Q: The target is an RNA-binding protein from Bacillaceae, with this sequence: MAGFDLQNSIINNIIKEERFVTVYTTKKGVPIRCKITGNDKFTLLLDVEGKQQLVFKSGISTISAGKQVIKF

The starting binder is a nanobody, numbered sequentially along its chain: QVQLVESGGGLVQPGGSLRLSCAASGFPGVLRSLGAVGWFRQAPGQGLEAVAAISRDGDSTYYADSVKGRFTISRDNSKNTLYLQMNSLRAEDTAVYYCAAFRESVVNLDGEADYWGQGTLVTVSS

In silico complex, binder last:
Amino acid sequence: MAGFDLQNSIINNIIKEERFVTVYTTKKGVPIRCKITGNDKFTLLLDVEGKQQLVFKSGISTISAGKQVIKF
Amino acid sequence: QVQLVESGGGLVQPGGSLRLSCAASGFPGVLRSLGAVGWFRQAPGQGLEAVAAISRDGDSTYYADSVKGRFTISRDNSKNTLYLQMNSLRAEDTAVYYCAAFRESVVNLDGEADYWGQGTLVTVSS
Repeated sequence: MAGFDLQNSIINNIIKEERFVTVYTTKKGVPIRCKITGNDKFTLLLDVEGKQQLVFKSGISTISAGKQVIKF
Repeated sequence: QVQLVESGGGLVQPGGSLRLSCAASGFPGVLRSLGAVGWFRQAPGQGLEAVAAISRDGDSTYYADSVKGRFTISRDNSKNTLYLQMNSLRAEDTAVYYCAAFRESVVNLDGEADYWGQGTLVTVSS
């Protein structure tokens, strides 16, 4: 799954650079402005204004990080 | 009205096993209608800790590092029941275990959930 490796590389760089991102879920709702603090096979760990949130990748539509857009 | 009711807690020796159940009720298919669901625990004098969570379709799971390899979360949407299989139990696992449900795919690890059960006590002691 070649796209999977590229996706992880981009996400891990976002974590390393401590960049703010916007996470868009598959359900309608307010986009989540956050930093990504963890990346597992199934989940991302988010820091949302100091609160720790976990999101399943199967529930993410896209992540926007400046010019980069990660589509799930 | 959605209700979550835990069962299966009790006293067990270190190294033993328990299976917790969480029955969801309110309307037909209620568990399937919920997003992520999971288990939290609170040891005496401690804050609430996320233990495990499972996605709506059961295809993705989360486990706290302290329980990885020992606990298995599962859900049976046809029976509206969430399970936690706890193996190789330790004294540190002693806590009240709570079932929690989230209407979205986002699990607040700070213990903010849309629905909570009443809790079931698990005591691991020799």

A: All structures and binding effects here are computed rather than measured, so they may be mistaken.

Q: The first round makes T61F and N108S in the binder. Good idea or bad idea for binding?

A: Good idea: predicted affinity rises, and this becomes the running best. In CDR2, T61 only grazes the target's F42, T43 and F56, whereas F61 packs against F42, plausibly a favorable meeting of aromatic rings. In CDR3, N108 hydrogen-bonds to and rests against the target's Q53, while the shorter S108 just brushes Q52 and Q53. This round alone cannot divide the credit between the substitutions.

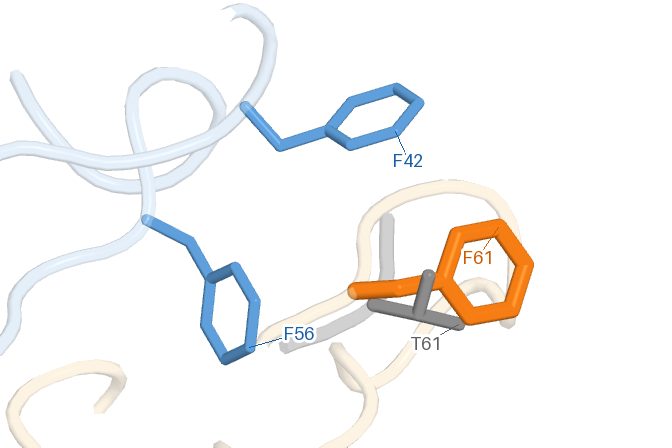
T61F near the target's F42 and F56, with the old side chain gray, the new one orange and target residues blue. Throughout, dashed lines are the polar contacts of just the one model drawn; the description keeps to bonds found in a majority of the models.

Q: What is the impact of S105A on binding strength?

A: Predicted strength is essentially unaffected, so serine stays. In the running best, this CDR3 serine lightly touches the target's L54, V55, F56 and G59. Alanine makes a backbone hydrogen bond with F56, but that brings no evident gain.

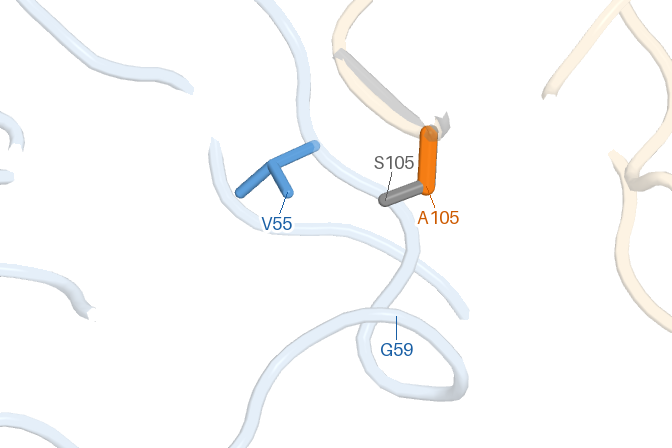
S105A beside the target's V55 and G59.

Q: What consequence does S60W have?

A: Modelled binding becomes much weaker, and the substitution is dropped. The small S60 of CDR2 nestles against the target's F42 and F56, and with tryptophan there is no reliable bound structure. Aromatic neighbors might seem to invite another ring, but there is probably too little room.

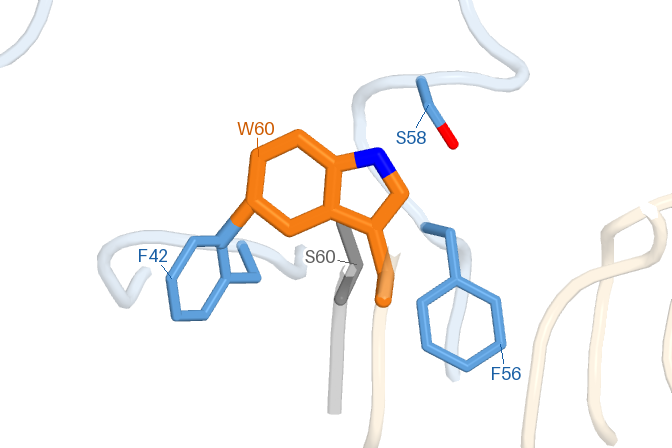
S60W with the target's F42, F56 and S58.

Q: Is D59R a good idea or a bad one?

A: Neither, really. Predicted binding holds steady, and D59 stays. Either side chain at this CDR2 position only skims the target's F42, which may be why reversing the charge matters little. Elsewhere, binder A53 gains contact with target F56 and binder R103 gains a backbone hydrogen bond to target K27, without a net benefit.

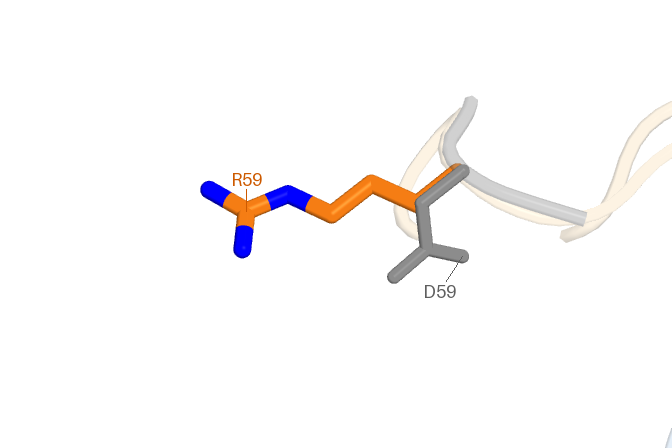
D59R, with no target residue close enough to be drawn.

Q: How do Y62F and S105L together affect binding strength?

A: Computed strength is about the same, and neither is kept. Binder residue 62, in CDR2, lies against the target's L54 with or without its hydroxyl. L105 replaces serine's faint contacts with packing against the target's F56 and G59 and a backbone hydrogen bond to F56. The added contact does not translate into a better result for the pair.

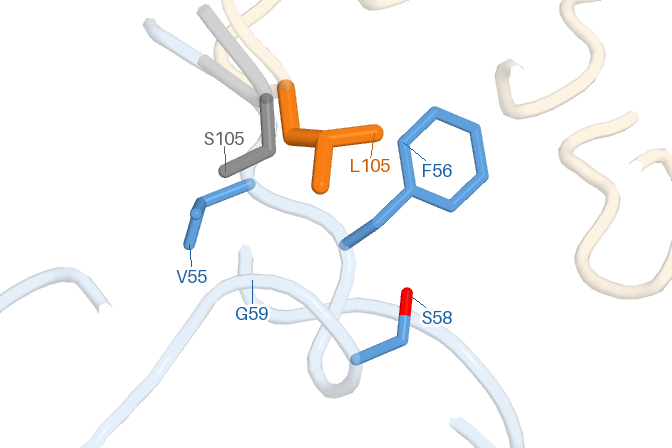
S105L among the target's V55, F56, S58 and G59.

Q: What does D110R do to binding?

A: Binding is predicted to weaken, so D110 stays. This CDR3 aspartate hydrogen-bonds to the backbone of the target's Q52, while the arginine variant cannot be placed with confidence. Its length may be hard to accommodate, and its positive charge may sit poorly near the target's K51.

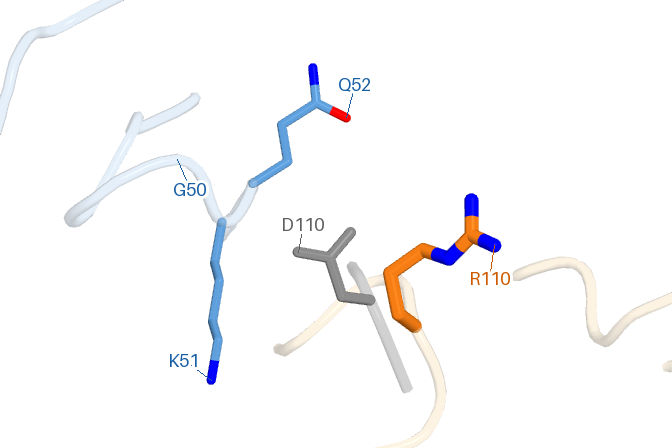
D110R by the target's G50, K51 and Q52.

Q: And S105P: good idea or bad?

A: Good idea: predicted affinity rises sharply, giving a new running best. Where serine hardly engages the target, proline packs against T25, K27 and G59 and makes the backbone hydrogen bond with F56. Alanine and leucine make that bond too, so the likelier advantage is proline's ring, which restricts the loop's backbone and reaches T25 and K27. Elsewhere, binder S33 gains a backbone hydrogen bond to target K27, binder A53 meets target F56, and binder E104 hydrogen-bonds to target T25.

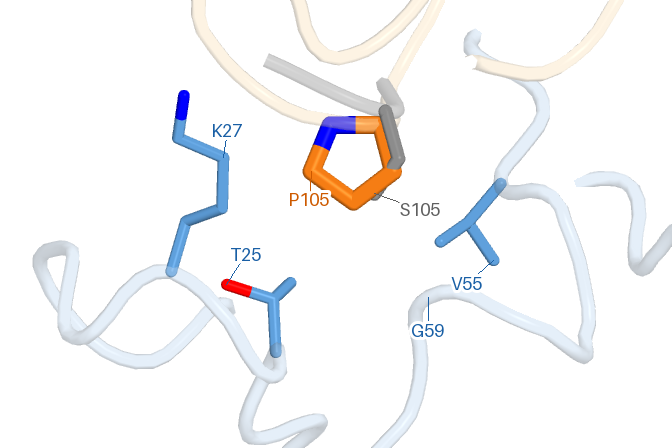
S105P with the target's T25, K27, V55 and G59.

Q: Identify the impact of D110E on binding strength.

A: Predicted strength decreases greatly, and the substitution is discarded. In the running best, D110 leans on the target's K51 and bonds to the backbone of Q52. With glutamate, no dependable binding arrangement emerges. Since the charge is the same, the extra methylene is the likely problem.

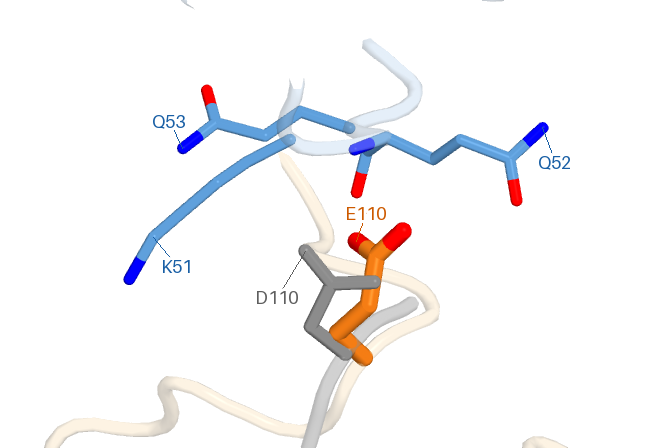
D110E laid onto the earlier design's pose, near the target's K51, Q52 and Q53.

Q: What consequence does D110N have?

A: Virtually none; modelled binding is unchanged, and aspartate stays. Asparagine keeps the contact with the target's K51 but lacks both the charge and the hydrogen bond to Q52. Taken with arginine and glutamate, this suggests that size matters more than charge here.

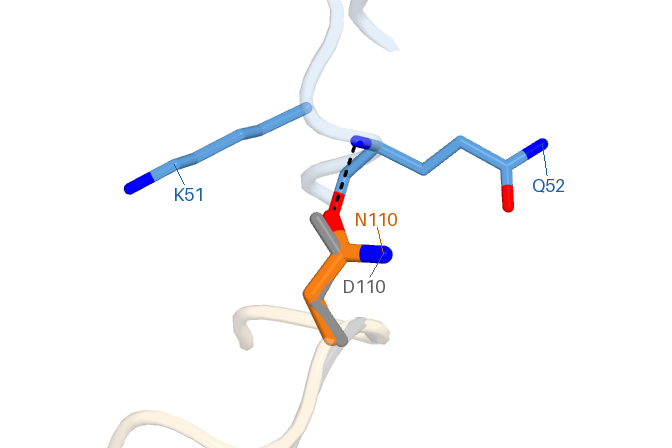
D110N next to the target's K51 and Q52.

Q: Is combining D59Y and S60R a good idea or a bad one?

A: Bad idea; predicted binding drops steeply, and neither is kept. Binder D59 only brushes the target's F42 and S58, while S60 fits against target F42 and F56. The variant has no trustworthy pose. Crowding at position 60 would agree with the tryptophan result, though a contribution from Y59 cannot be excluded.

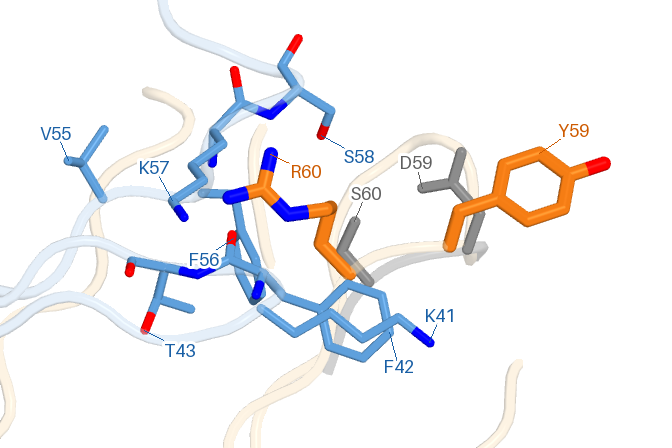
S60R and D59Y laid onto the earlier design's pose, with target residues including F42, F56 and S58.

Q: What is the impact of the reversion F61T?

A: Computed binding strength decreases, so F61 is retained. Threonine trades the packing against the target's F42 for glancing contacts with F42, T43 and F56, and binder R56 comes close to the similarly charged target K27. This isolates position 61 and supports a real contribution from its ring. The separate effect of N108S is unresolved.

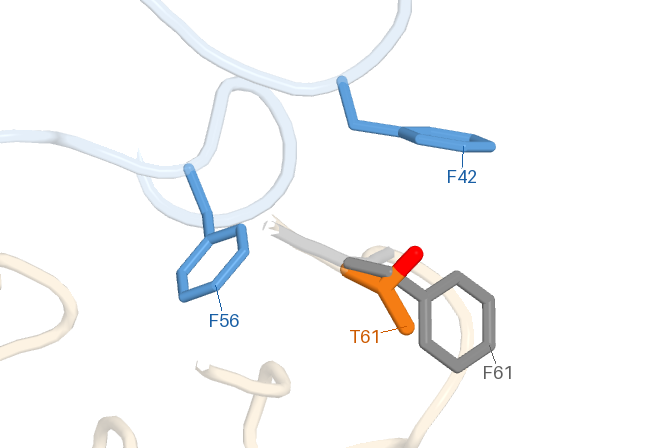
F61T beside the target's F42 and F56.

Q: What happens to binding with V107D and D110Y?

A: It is predicted to become much weaker, and both are dropped. In CDR3, V107 pairs backbone to backbone with the target's strand residue L54 and packs against it, while D110 contacts target K51 and Q52. The variant finds no convincing placement. A charge beside leucine or a bulky ring at position 110 could each be responsible.

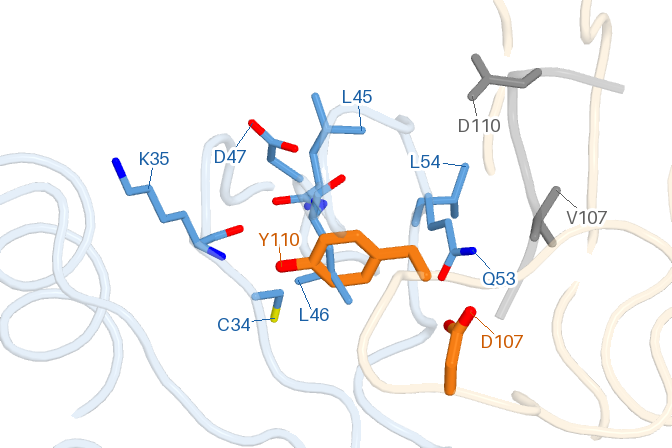
D110Y and V107D laid onto the earlier design's pose, with target residues including L45, Q53 and L54.

Q: S33Y: good idea or bad?

A: Neither. Expected binding holds steady, and serine stays. Both versions of this CDR1 residue make a backbone hydrogen bond to the target's K27, so the side chain appears to matter little.

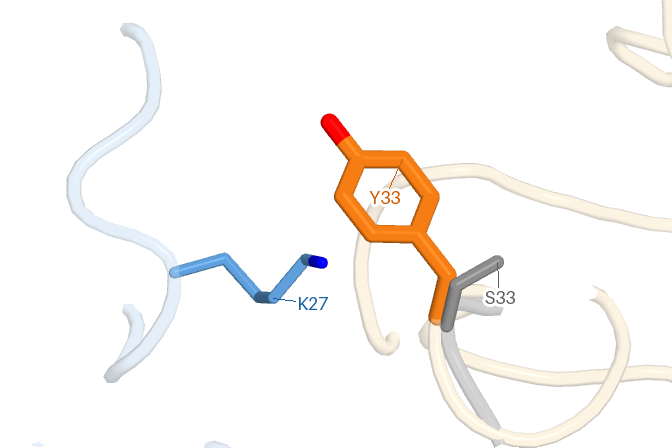
S33Y near the target's K27.

Q: How does V107Y affect binding strength?

A: Predicted strength falls a long way, so valine stays. V107 has both packing and a backbone bond with the target's L54, whereas the tyrosine variant yields no reliable complex. Valine is compact and favors strand geometry, and a large ring may prevent the two backbones from lining up.

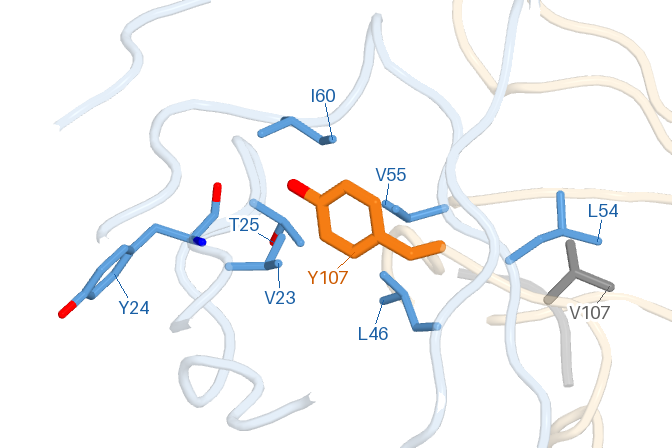
V107Y laid onto the earlier design's pose, with target residues including T25, L54 and V55.

Q: What consequence does R56E have?

A: Modelled binding becomes stronger, and this is the new running best. R56 in CDR2 has no consistent target contact, while glutamate forms a salt bridge with the target's K27. Offering an opposite charge to that lysine probably explains the gain. Binder E104 also picks up a hydrogen bond to the backbone of target G29.

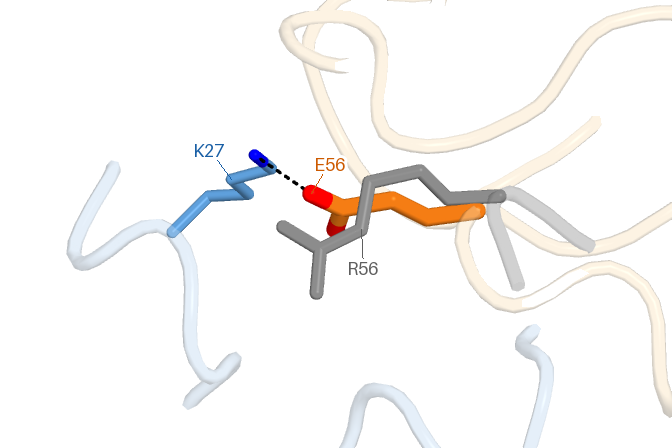
R56E with the target's K27.

Q: Are R103I and V106F together a good idea or a bad one?

A: Bad idea; predicted binding drops heavily, and neither CDR3 substitution is kept. Residue 103 still only grazes the target's K27, and residue 106 still lies against target Q53 and V55. Binder E104 loses its bond to target G29, but the contacts do not fully explain so large a fall or show which substitution causes it.

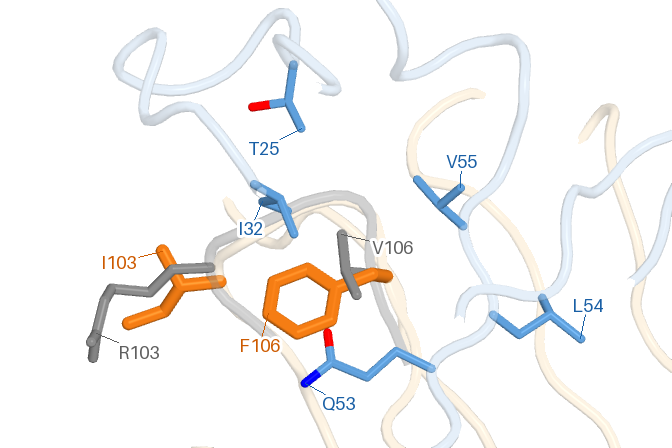
V106F and R103I with the target's T25, I32, Q53, L54 and V55.

Q: Identify the impact of F61T with E104P.

A: Computed binding strength decreases greatly, and the running best stands. Beforehand, F61 packs against target F42, and E104 in CDR3 hydrogen-bonds to target T25 and the G29 backbone. Afterward, the bound position is uncertain. F61T is already unfavorable alone. Proline may add to the loss by removing glutamate's polar group and constraining the loop, but its effect is not isolated.

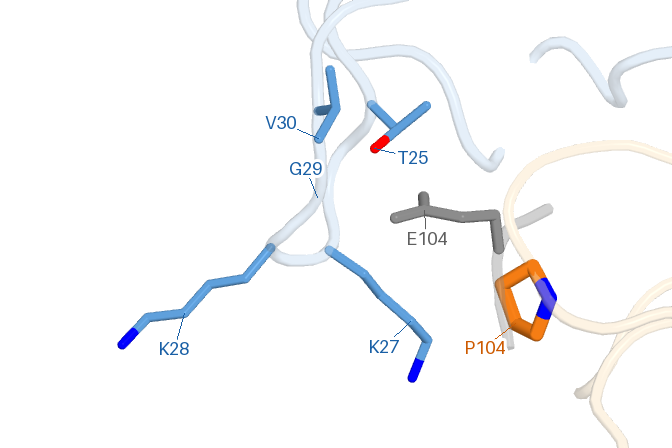
E104P beside the target's T25, K27, K28, G29 and V30.

Q: Which design is best overall?

A: The one carrying R56E, T61F, S105P and N108S. It has a confidently modelled interface and is predicted to bind far better than the start.

Its sequence is: QVQLVESGGGLVQPGGSLRLSCAASGFPGVLRSLGAVGWFRQAPGQGLEAVAAISEDGDSFYYADSVKGRFTISRDNSKNTLYLQMNSLRAEDTAVYYCAAFREPVVSLDGEADYWGQGTLVTVSS

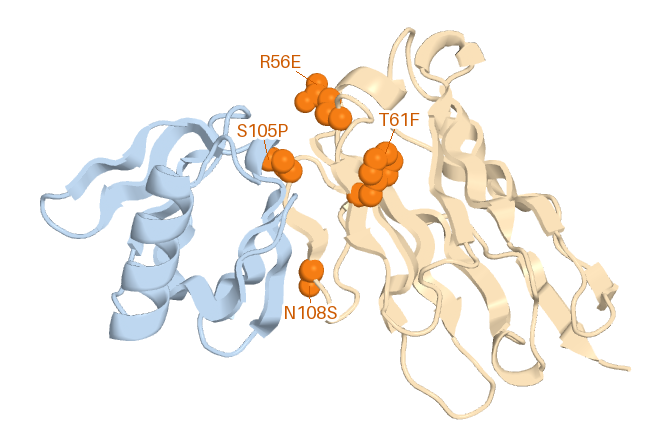
The whole final complex, with the target pale blue, the binder pale orange and side chains that differ from the start as orange spheres.

Q: What does this target want from a binder?

A: The predictions favor a CDR3 that runs along the target's Q52 to F56 strand, held by backbone hydrogen bonds from binder P105, V107 and L109. Proline is the best residue tried at 105, and compact valine suits 107. Around the target's F42 and F56, they favor a small serine at binder position 60 and an aromatic ring at 61. Acidic side chains complete the modelled interface: binder E56 pairs with target K27, binder E112 with target K51, and binder E104 bonds to target T25 and G29.

They argue against bulk at binder position 60, tyrosine at 107, arginine at 56, and side chains longer than aspartate or asparagine at 110. V107D, E104P, D59Y, R103I and V106F also call for caution, although each fares poorly only as part of a pair, with no separate test.